Scientist: The target is the gamma-butyrobetaine hydroxylase-like N-terminal domain-containing protein from a Planctomycetaceae bacterium: MPTVEPTQLTRLDDGALRIAWSNGEVRKYTVQELRSRCPCATCRQEAVASDAEMFPVLSVGGQEKLQIVRMTPMGNYAYAIEFSDGHNTGIYSLTLLVSLGEPDQ

The starting binder is a nanobody, numbered sequentially along its chain: QVQLVESGGGLVQAGGSLRLSCAASGSISGILSMGWYRQAPGKQRELVATIDFLDGTEYADSVKGRFTISRDNAKNTVYLQMNSLKPEDTAVYYCRHALLRGLGSAAYWGQGTQVTVSS

Predicted starting complex, target first:
């Protein structure tokens, strides 16, 4: 199977990620989607145990808009994405990224 | 769609310096990360340096301390300052979005800019 690879990575004015893929597809990813779909072990455990026990409903959402602050290549198969909330443990495979987001064309 | 064109290569003696420029056809402020790559004859293309939209930088071990990547958003240009050049730095240098390491072939990257370091 041909491997689909990114050809351009752009942050849009609203902060969303835009990826142009080698198969001609262009997709847009909201930061909220990427953050909520983080594949790291901690985020997967929190999703399973997402009983809002103590403190998660206090509104901290008024301080800063969630943003991608860094996107680092991991070999030839993934990106590590760091968010403005300090979360940086997610490794987003190319397979995952092509399954997320919406067509932007 | 932003197009990128490299310049500034040439012939230099070992120990010398060159500054490469990567001129963009439009704004680079939205590009998450820019990178310089190089390919020596008969070798695989390698990532040399990256700069992200927050001016975070990374370098290959072989160039740390000698090369500096920078950018000027007002001029839509990314630079690679190369000091203390060695014959091993001889390669064609390419500027692109900083993508996954080792992807694609040299044929899809355009002509690049040749750097030749003589001993």
């Amino acid at each position: 199977m041909p491997t689909v690879e990114p050809t351009q990575l752009t942050r849009l004015d609203d902060g969303a990620l835009r990826i142009a893929w080698s198969n001609g597809e262009v997709r847009k990813y909201t930061v909220q989607e990427l953050r909520s779909r983080c594949p790291c072990a901690t985020c997967r455990q929190e999703a399973v145990a997402s009983d809002a026990e103590m403190f998660p409903v206090l509104s901290v959402g008024g301080q800063e808009k969630l943003q991608i602050v860094r996107m680092t290549p991991m070999g030839n198969y993934a990106y590590a994405i760091e968010f403005s909330d300090g979360h940086n443990t997610g490794i987003y495979s190319l397979t995952l990224l092509v399954s997320l987001g919406e067509p932007d064309q | 769609q932003v197009q990128l064109v490299e310049s500034g290569g040439g012939l230099v003696q070992a120990g010398g310096s060159l500054r490469l420029s990567c001129a963009a056809s439009g704004s680079i402020s939205g590009i998450l990360s820019m990178g310089w790559y190089r390919q020596a004859p008969g070798k695989q293309r390698e990532l040399v340096a990256t700069i992200d939209f927050l001016d975070g930088t990374e370098y290959a071990d072989s160039v740390k301390g000698r090369f500096t990547i920078s950018r000027d958003n007002a001029k839509n240009t990314v630079y690679l300052q190369m000091n203390s050049l060695k014959p091993e730095d001889t390669a064609v240098y390419y500027c692109r979005h900083a993508l996954l390491r080792g992807l694609g072939s040299a044929a899809y990257w355009g002509q690049g800019t040749q750097v030749t370091v003589s001993s």

Colleague: Every structure and outcome here is computed, and nothing is measured.

Scientist: The first step is L100F, in the binder's CDR3. The leucine rests against target residues P6, N76, Y79 and L94. How does phenylalanine do there?

Colleague: It scores below the starting design, which remains the baseline. The variant has no reliable placement on the target, so there are no new contacts to read. The site may suit a branched aliphatic side chain better than a wide, rigid ring.

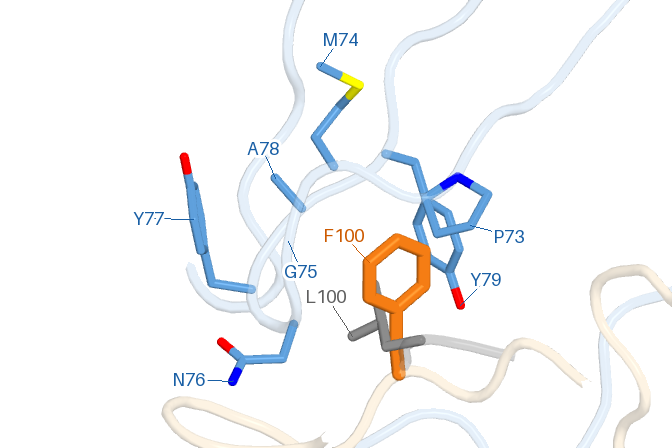
L100F near target residues G75, N76 and Y79, with the old side chain in gray, the new one in orange and the target's residues in blue. These views use one predicted model apiece and draw its polar contacts as dashes; the text goes by what most predictions agree on, which may be fewer bonds.

Scientist: What about F53Y/L100N/L103V? Besides that same leucine, it changes F53 in CDR2, which lies against the target's R11, and L103 in CDR3, which meets the target's N76.

Colleague: That is a predicted loss, and the binding mode becomes uncertain. Polar asparagine seems a poor match for the largely hydrophobic surroundings of position 100, but any of the three edits could be responsible.

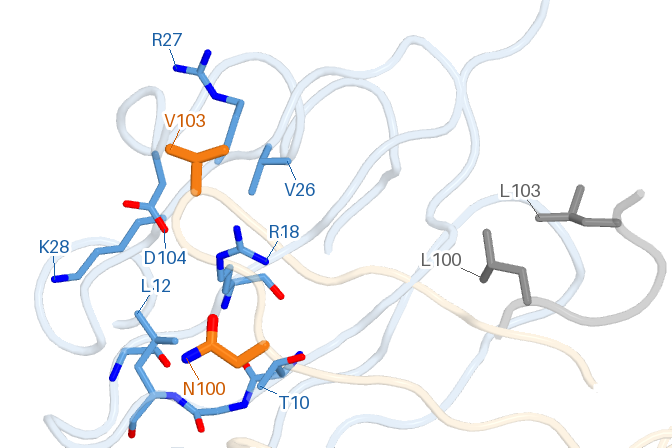
L100N and L103V, laid onto the earlier design's pose, with target residues including T10, R11, L12 and R18.

Scientist: In CDR2, L54 only grazes the target's V69. What does L54F do?

Colleague: Predicted affinity falls, and no dependable pose emerges. An aromatic ring may be awkward to fit beside that target strand, though the contacts cannot confirm it.

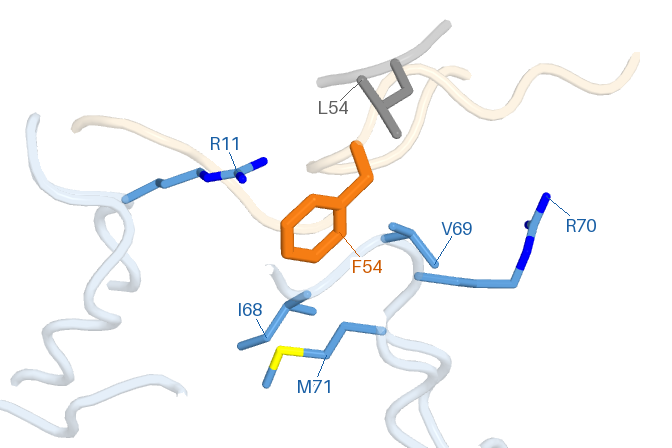
L54F beside target residues R11, I68, V69 and R70.

Scientist: And A98F? That CDR3 alanine has no consistent contact with the target.

Colleague: It is disfavored by the calculation, which cannot settle on a complex. Perhaps so large a side chain disturbs the loop that presents the binder's L99 and L100.

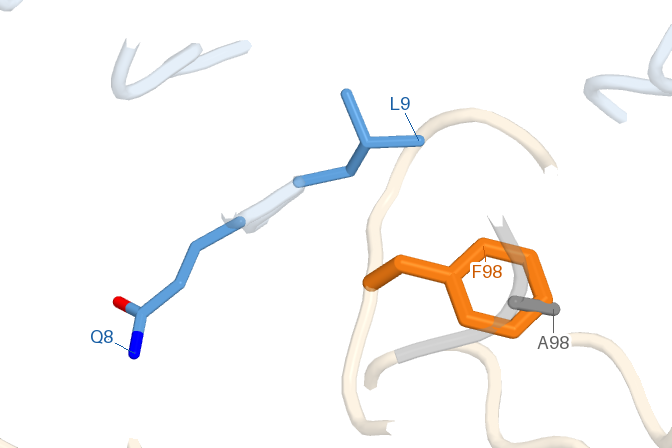
A98F, laid onto the earlier design's pose, near target residues Q8 and L9.

Scientist: Next is I31H in CDR1, where the isoleucine lightly touches the target's L9 and T10. What happens?

Colleague: It brings a predicted gain and becomes the baseline. The binder shifts, H31 just brushes the target's L9, and binder L103 stops packing against target N76. Those contacts don't explain the gain, although a more polar residue may suit a position where isoleucine finds little to pack against.

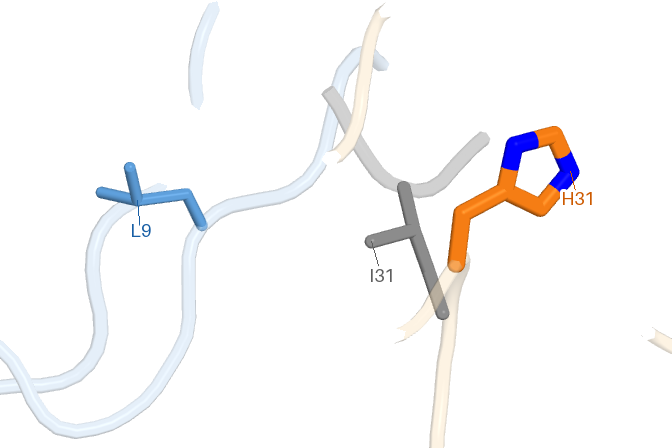
I31H next to target residue L9.

Scientist: How does G30E/E58D/G104P compare? The old residues all make faint contacts with the target: G30 in CDR1 with Q8 and T10, E58 in CDR2 with R70 and T72, and G104 in CDR3 with N76.

Colleague: It scores below the baseline, without a trustworthy pose. Replacing two glycines, one with proline, could restrict the shapes the loops can take, but the edits cannot be judged separately.

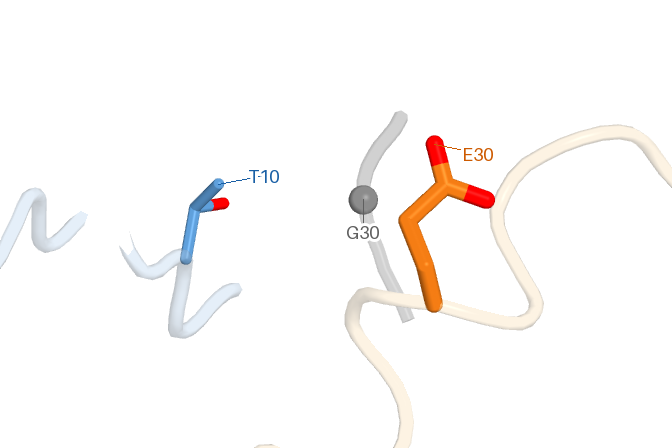
G30E next to target residue T10.

Scientist: Then take S29A/E58D/L99F, which repeats the edit at 58. In CDR1, S29 hydrogen-bonds to the target's Q8. In CDR3, L99 lies against target P6, T7 and L9 and makes a backbone hydrogen bond to Y79.

Colleague: Predicted affinity falls sharply, and the binder's position is unresolved. Losing the serine hydroxyl or crowding the site around position 99 could each contribute, and E58D cannot be ruled out.

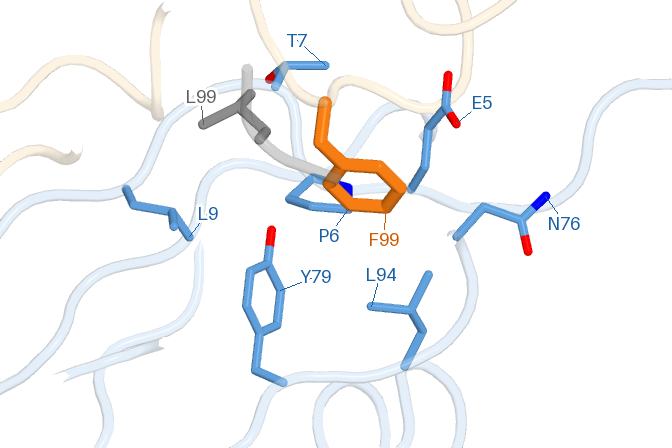
L99F, laid onto the earlier design's pose, among target residues P6, T7, L9 and Y79.

Scientist: In the current baseline, binder F53 contacts the target's L9, T10, R11, L17 and M71. What comes of F53I?

Colleague: A large predicted gain, so it joins I31H in the baseline. Isoleucine keeps all those partners except L17 and adds a backbone hydrogen bond to R11. The pose shifts too: binder H31 now pairs backbone to backbone with target R11, S29 hydrogen-bonds to target D13, and framework residue V2 meets target Q8. The smaller, still hydrophobic side chain probably lets the binder settle more closely along this target strand.

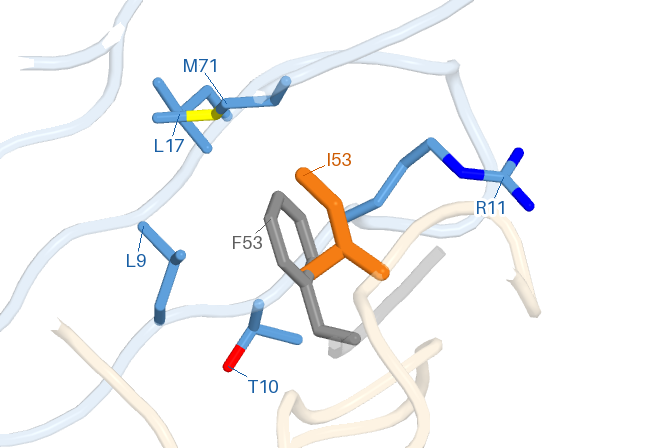
F53I among target residues L9, T10, R11, L17 and M71.

Scientist: Its neighbor L54 now sits against the target's R11, I68, V69 and R70. What about L54V?

Colleague: Predicted affinity is about level, and the baseline keeps leucine. Valine holds on to target I68 and V69 only, and binder R101 loses a hydrogen bond to the backbone of target P73. Covering the two hydrophobic residues may be most of what position 54 needs to do.

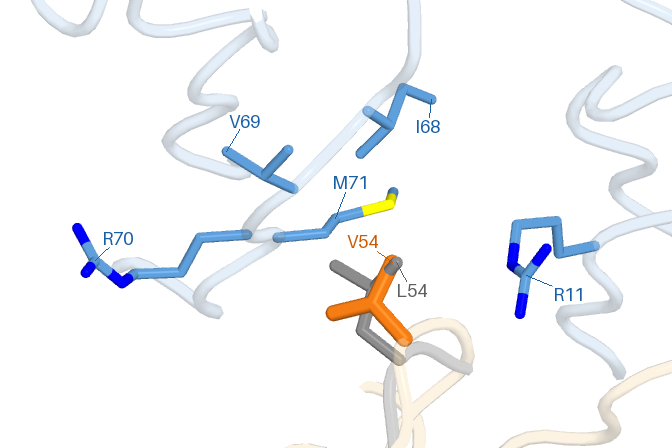
L54V beside target residues R11, I68, V69 and R70.

Scientist: How does L100F fare on this baseline, where the leucine still contacts target P6, N76, Y79 and L94?

Colleague: It is strongly disfavored by the calculation, and again there is no convincing placement. The same single edit loses on two backgrounds, which supports the idea that this site selects for shape as well as hydrophobicity.

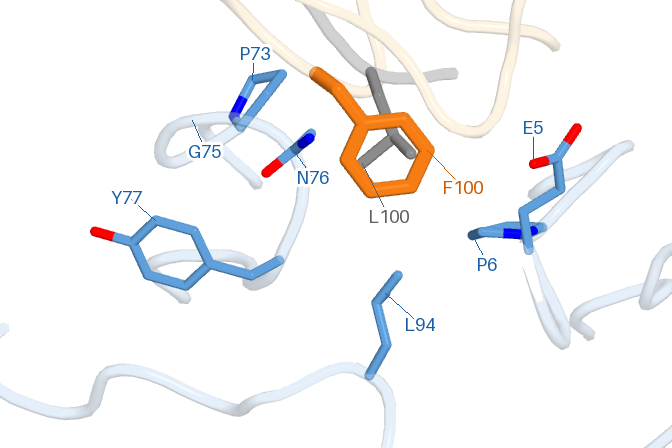
L100F near target residues P6, G75, N76 and L94.

Scientist: And L99Y? The leucine runs along the target's P6, T7, Q8 and L9, with its backbone bonded to Y79.

Colleague: That scores far below the baseline. Tyrosine retains the hydrogen bond and the packing on target P6 and T7, but gives up Q8 and L9. A long, flat side chain apparently follows the strand less well, which would also fit the earlier loss in the variant containing L99F.

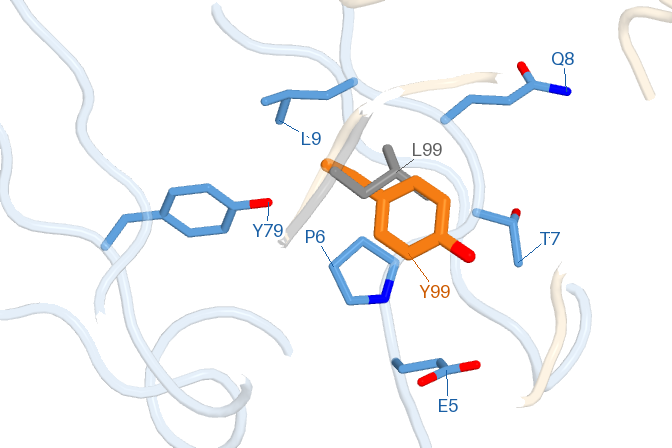
L99Y with target residues P6, T7, Q8, L9 and Y79.

Scientist: Back in CDR1, H31 leans on the target's R11 and shares a backbone hydrogen bond with it. What does H31Y give?

Colleague: A large predicted loss, with no well-defined complex. Tyrosine could make the same backbone bond in principle, so I suspect its larger ring keeps the two chains from lining up.

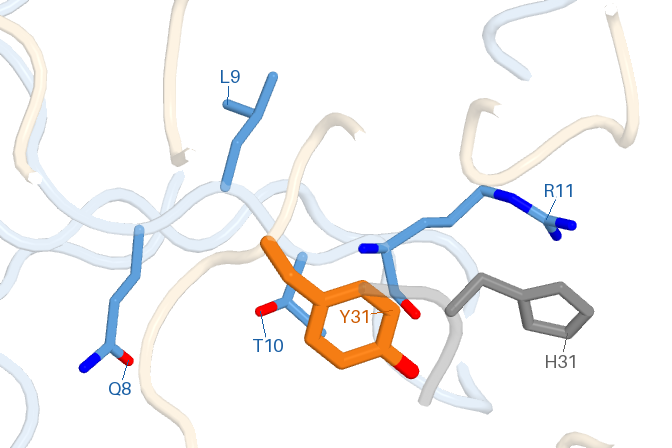
H31Y, laid onto the earlier design's pose, by target residues Q8, L9, T10 and R11.

Scientist: Binder S29 hydrogen-bonds to the target's D13. What happens with S29G?

Colleague: It scores about the same, so the baseline stands. Glycine bonds to target D13 backbone to backbone instead. Binder L32 picks up packing on target Q8, while binder S105 loses a hydrogen bond to target E5. The serine hydroxyl looks dispensable.

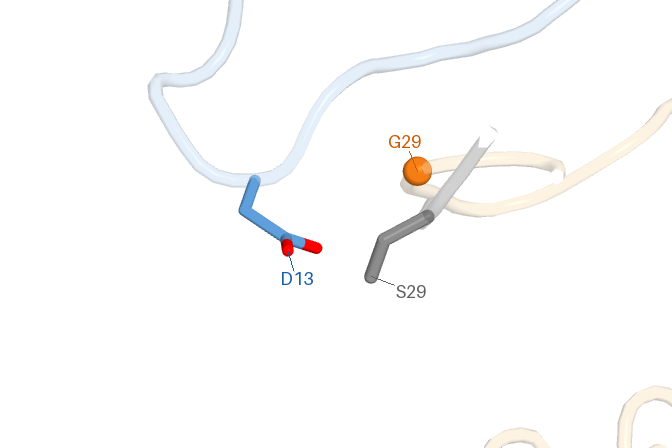
S29G next to target residue D13.

Scientist: Consider I53F/L54M/A106G. I53 covers the target's L9 through R11 and M71, with a backbone bond to R11, and L54 covers target R11 and I68 through R70. A106 in CDR3 has no lasting contact.

Colleague: Predicted affinity falls a long way, and the pose is too uncertain to interpret. Restoring phenylalanine at 53 is a plausible cause, given how the reverse edit behaves alone, though the other two may add to it.

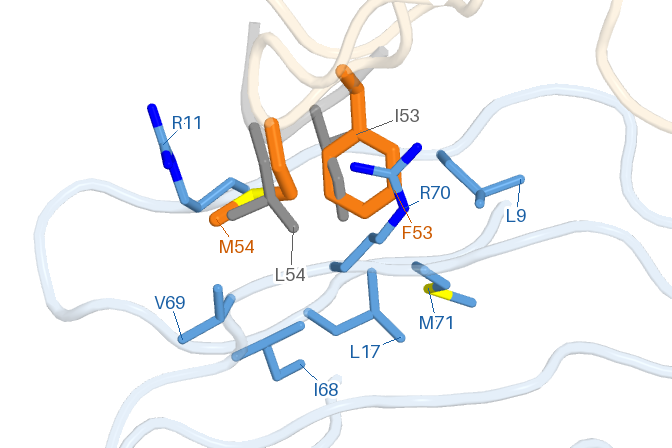
I53F and L54M among target residues L9, R11, I68, V69 and M71.

Scientist: What of S33R/I53D/L99A? S33 in CDR1 packs against the target's L9 and pairs with its backbone, and binder I53 and L99 both touch that same leucine.

Colleague: The combination is heavily disfavored by the calculation and yields no reliable pose. It brings two charges near a hydrophobic target residue and trims away most of the side chain at 99. Each change could be costly, but their shares are unknown.

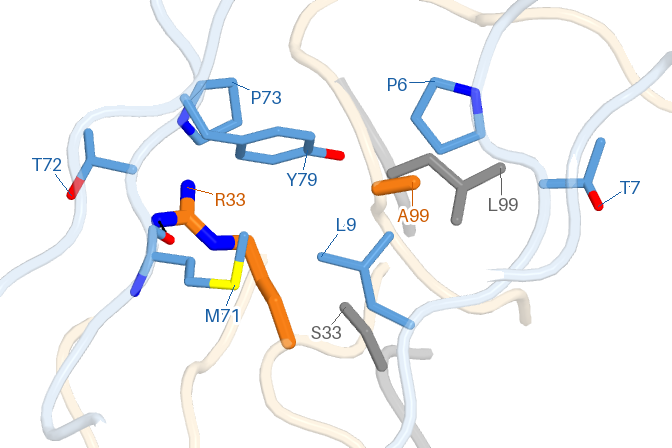
L99A and S33R with target residues P6, T7, L9, M71 and Y79.

Scientist: How about G30H/L54Y/R101Y? G30 skims the target's T10 through D13, and L54 has its contacts around target V69. R101 in CDR3 lies against target P73 and G75 and hydrogen-bonds to the backbone of each.

Colleague: It is a large predicted loss. In a shifted pose, H30 has no stable contact, Y101 keeps only target G75, and Y54 reaches target M71 and G15, bonding to the latter's backbone. CDR2 also gains hydrogen bonds from D52 to target M71 and from T57 to target R70, plus a salt bridge from E58 to that arginine. However, binder V2, S29 and H31 lose their respective links to target Q8, D13 and the R11 backbone. The added CDR2 contacts seem not to make up for the looser fit along that stretch, though no single edit can be blamed.

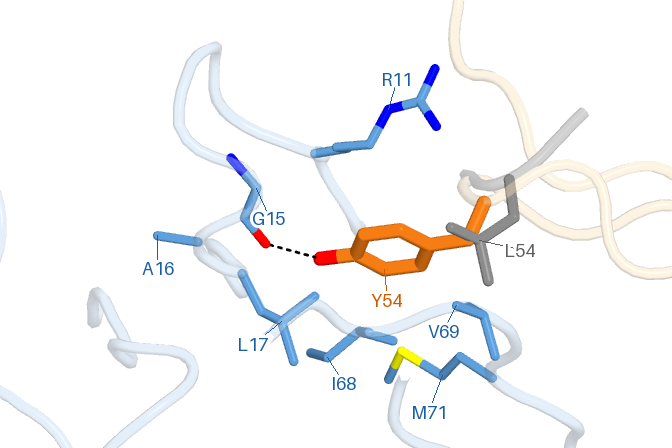
L54Y among target residues R11, G15, I68, V69 and M71.

Scientist: S29G/L32M/L54V combines two earlier edits with one at L32, a CDR1 residue that grazes the target's L9 and T10. S29 still bonds to target D13, and L54 still meets target R11 and I68 through R70. What is the result?

Colleague: Predicted affinity rises, and all three edits enter the baseline. G29 lightly touches target T10 and L12, M32 brushes target Q8 through T10, and V54 packs against target I68 and V69. These contacts offer no clear explanation. S29G and L54V are each neutral alone, so the gain may come from methionine or from the edits acting together.

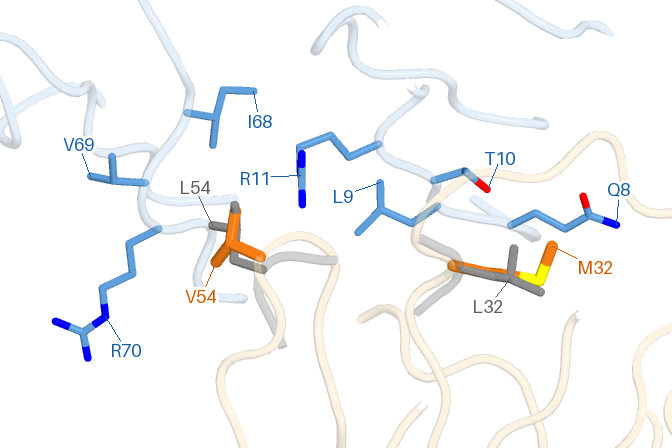
L54V and L32M with target residues Q8, L9, T10, I68 and V69.

Scientist: With M32 brushing the target's Q8, L9 and T10, what does M32W do?

Colleague: It scores far below the new baseline. Tryptophan keeps only a faint contact with target L9, and binder V2 comes off target Q8. Its rigid bulk may disturb a region that accommodates leucine or flexible methionine.

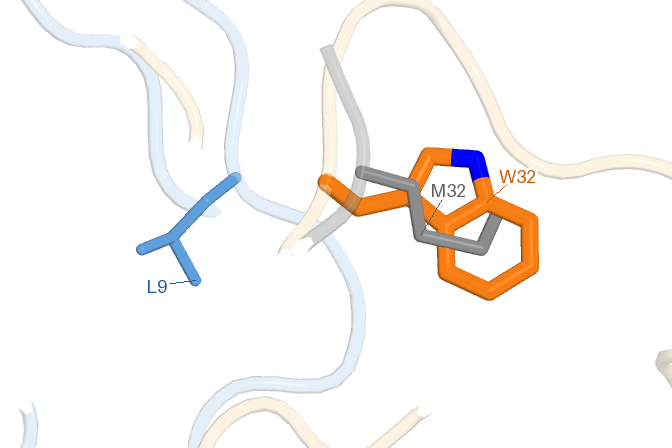
M32W near target residue L9, with the old binder laid onto the new pose.

Scientist: And S33G? The serine both packs against the target's L9 and bonds to its backbone.

Colleague: That is a predicted loss, so serine stays. Glycine preserves the backbone bond but loses the packing, while binder M32 gains packing on target Q8. The small side chain probably helps by filling space against L9, or by keeping the backbone less flexible.

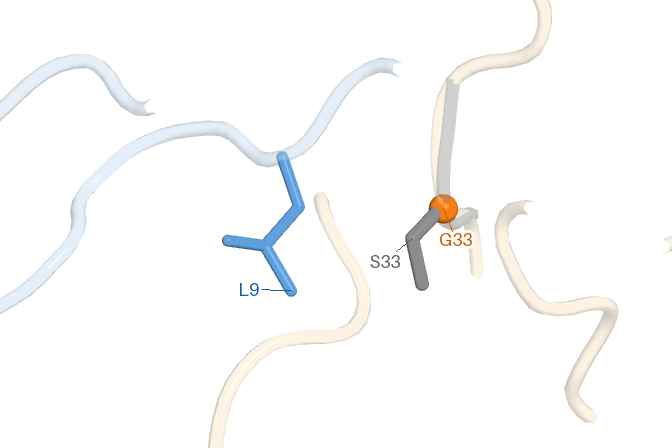
S33G next to target residue L9.

Scientist: Which design comes out best overall?

Colleague: The one carrying S29G/I31H/L32M/F53I/L54V. It scores far above the start, although its predicted interface is only moderately confident. Its sequence is: QVQLVESGGGLVQAGGSLRLSCAASGSIGGHMSMGWYRQAPGKQRELVATIDIVDGTEYADSVKGRFTISRDNAKNTVYLQMNSLKPEDTAVYYCRHALLRGLGSAAYWGQGTQVTVSS

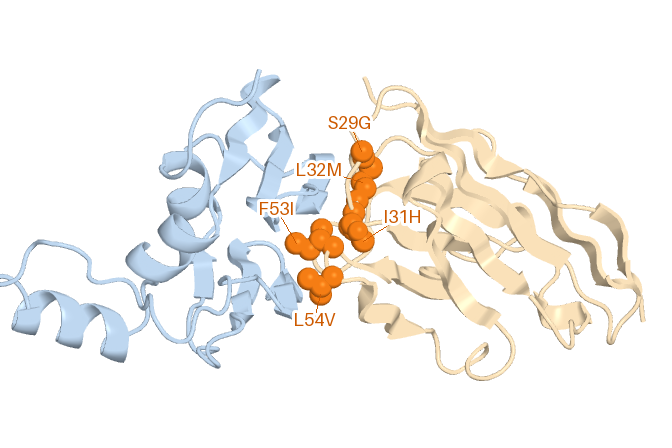
The whole final complex, with the target in pale blue, the binder in pale orange and the side chains that differ from the start as orange spheres.

Scientist: So what does this target want from a binder?

Colleague: The predictions favor backbone pairing along the target's strand from T7 to L12, flanked by aliphatic side chains. In CDR1, H31 and S33 pair with target R11 and L9. Histidine is preferred to isoleucine or tyrosine at 31, and serine to glycine at 33. Position 29 accepts serine or glycine, and 32 leucine or methionine.

In CDR2, they favor isoleucine at 53, against target L9 through R11 and M71, and valine or leucine at 54, over target I68 and V69. In CDR3, they favor leucine at 99, along target P6 through Q8, and at 100, among target P6, N76, Y79 and L94. Binder R101 adds a backbone bond to target G75, while V2 and H97 rest on target Q8, though none of those three is edited alone.

The main thing to avoid is added aromatic bulk: phenylalanine, tyrosine or tryptophan is disfavored in single comparisons at binder positions 31, 32, 53, 54, 98, 99 and 100. Charges at 33 and 53 and a polar residue at 100 also look unpromising, but that evidence comes only from combined edits.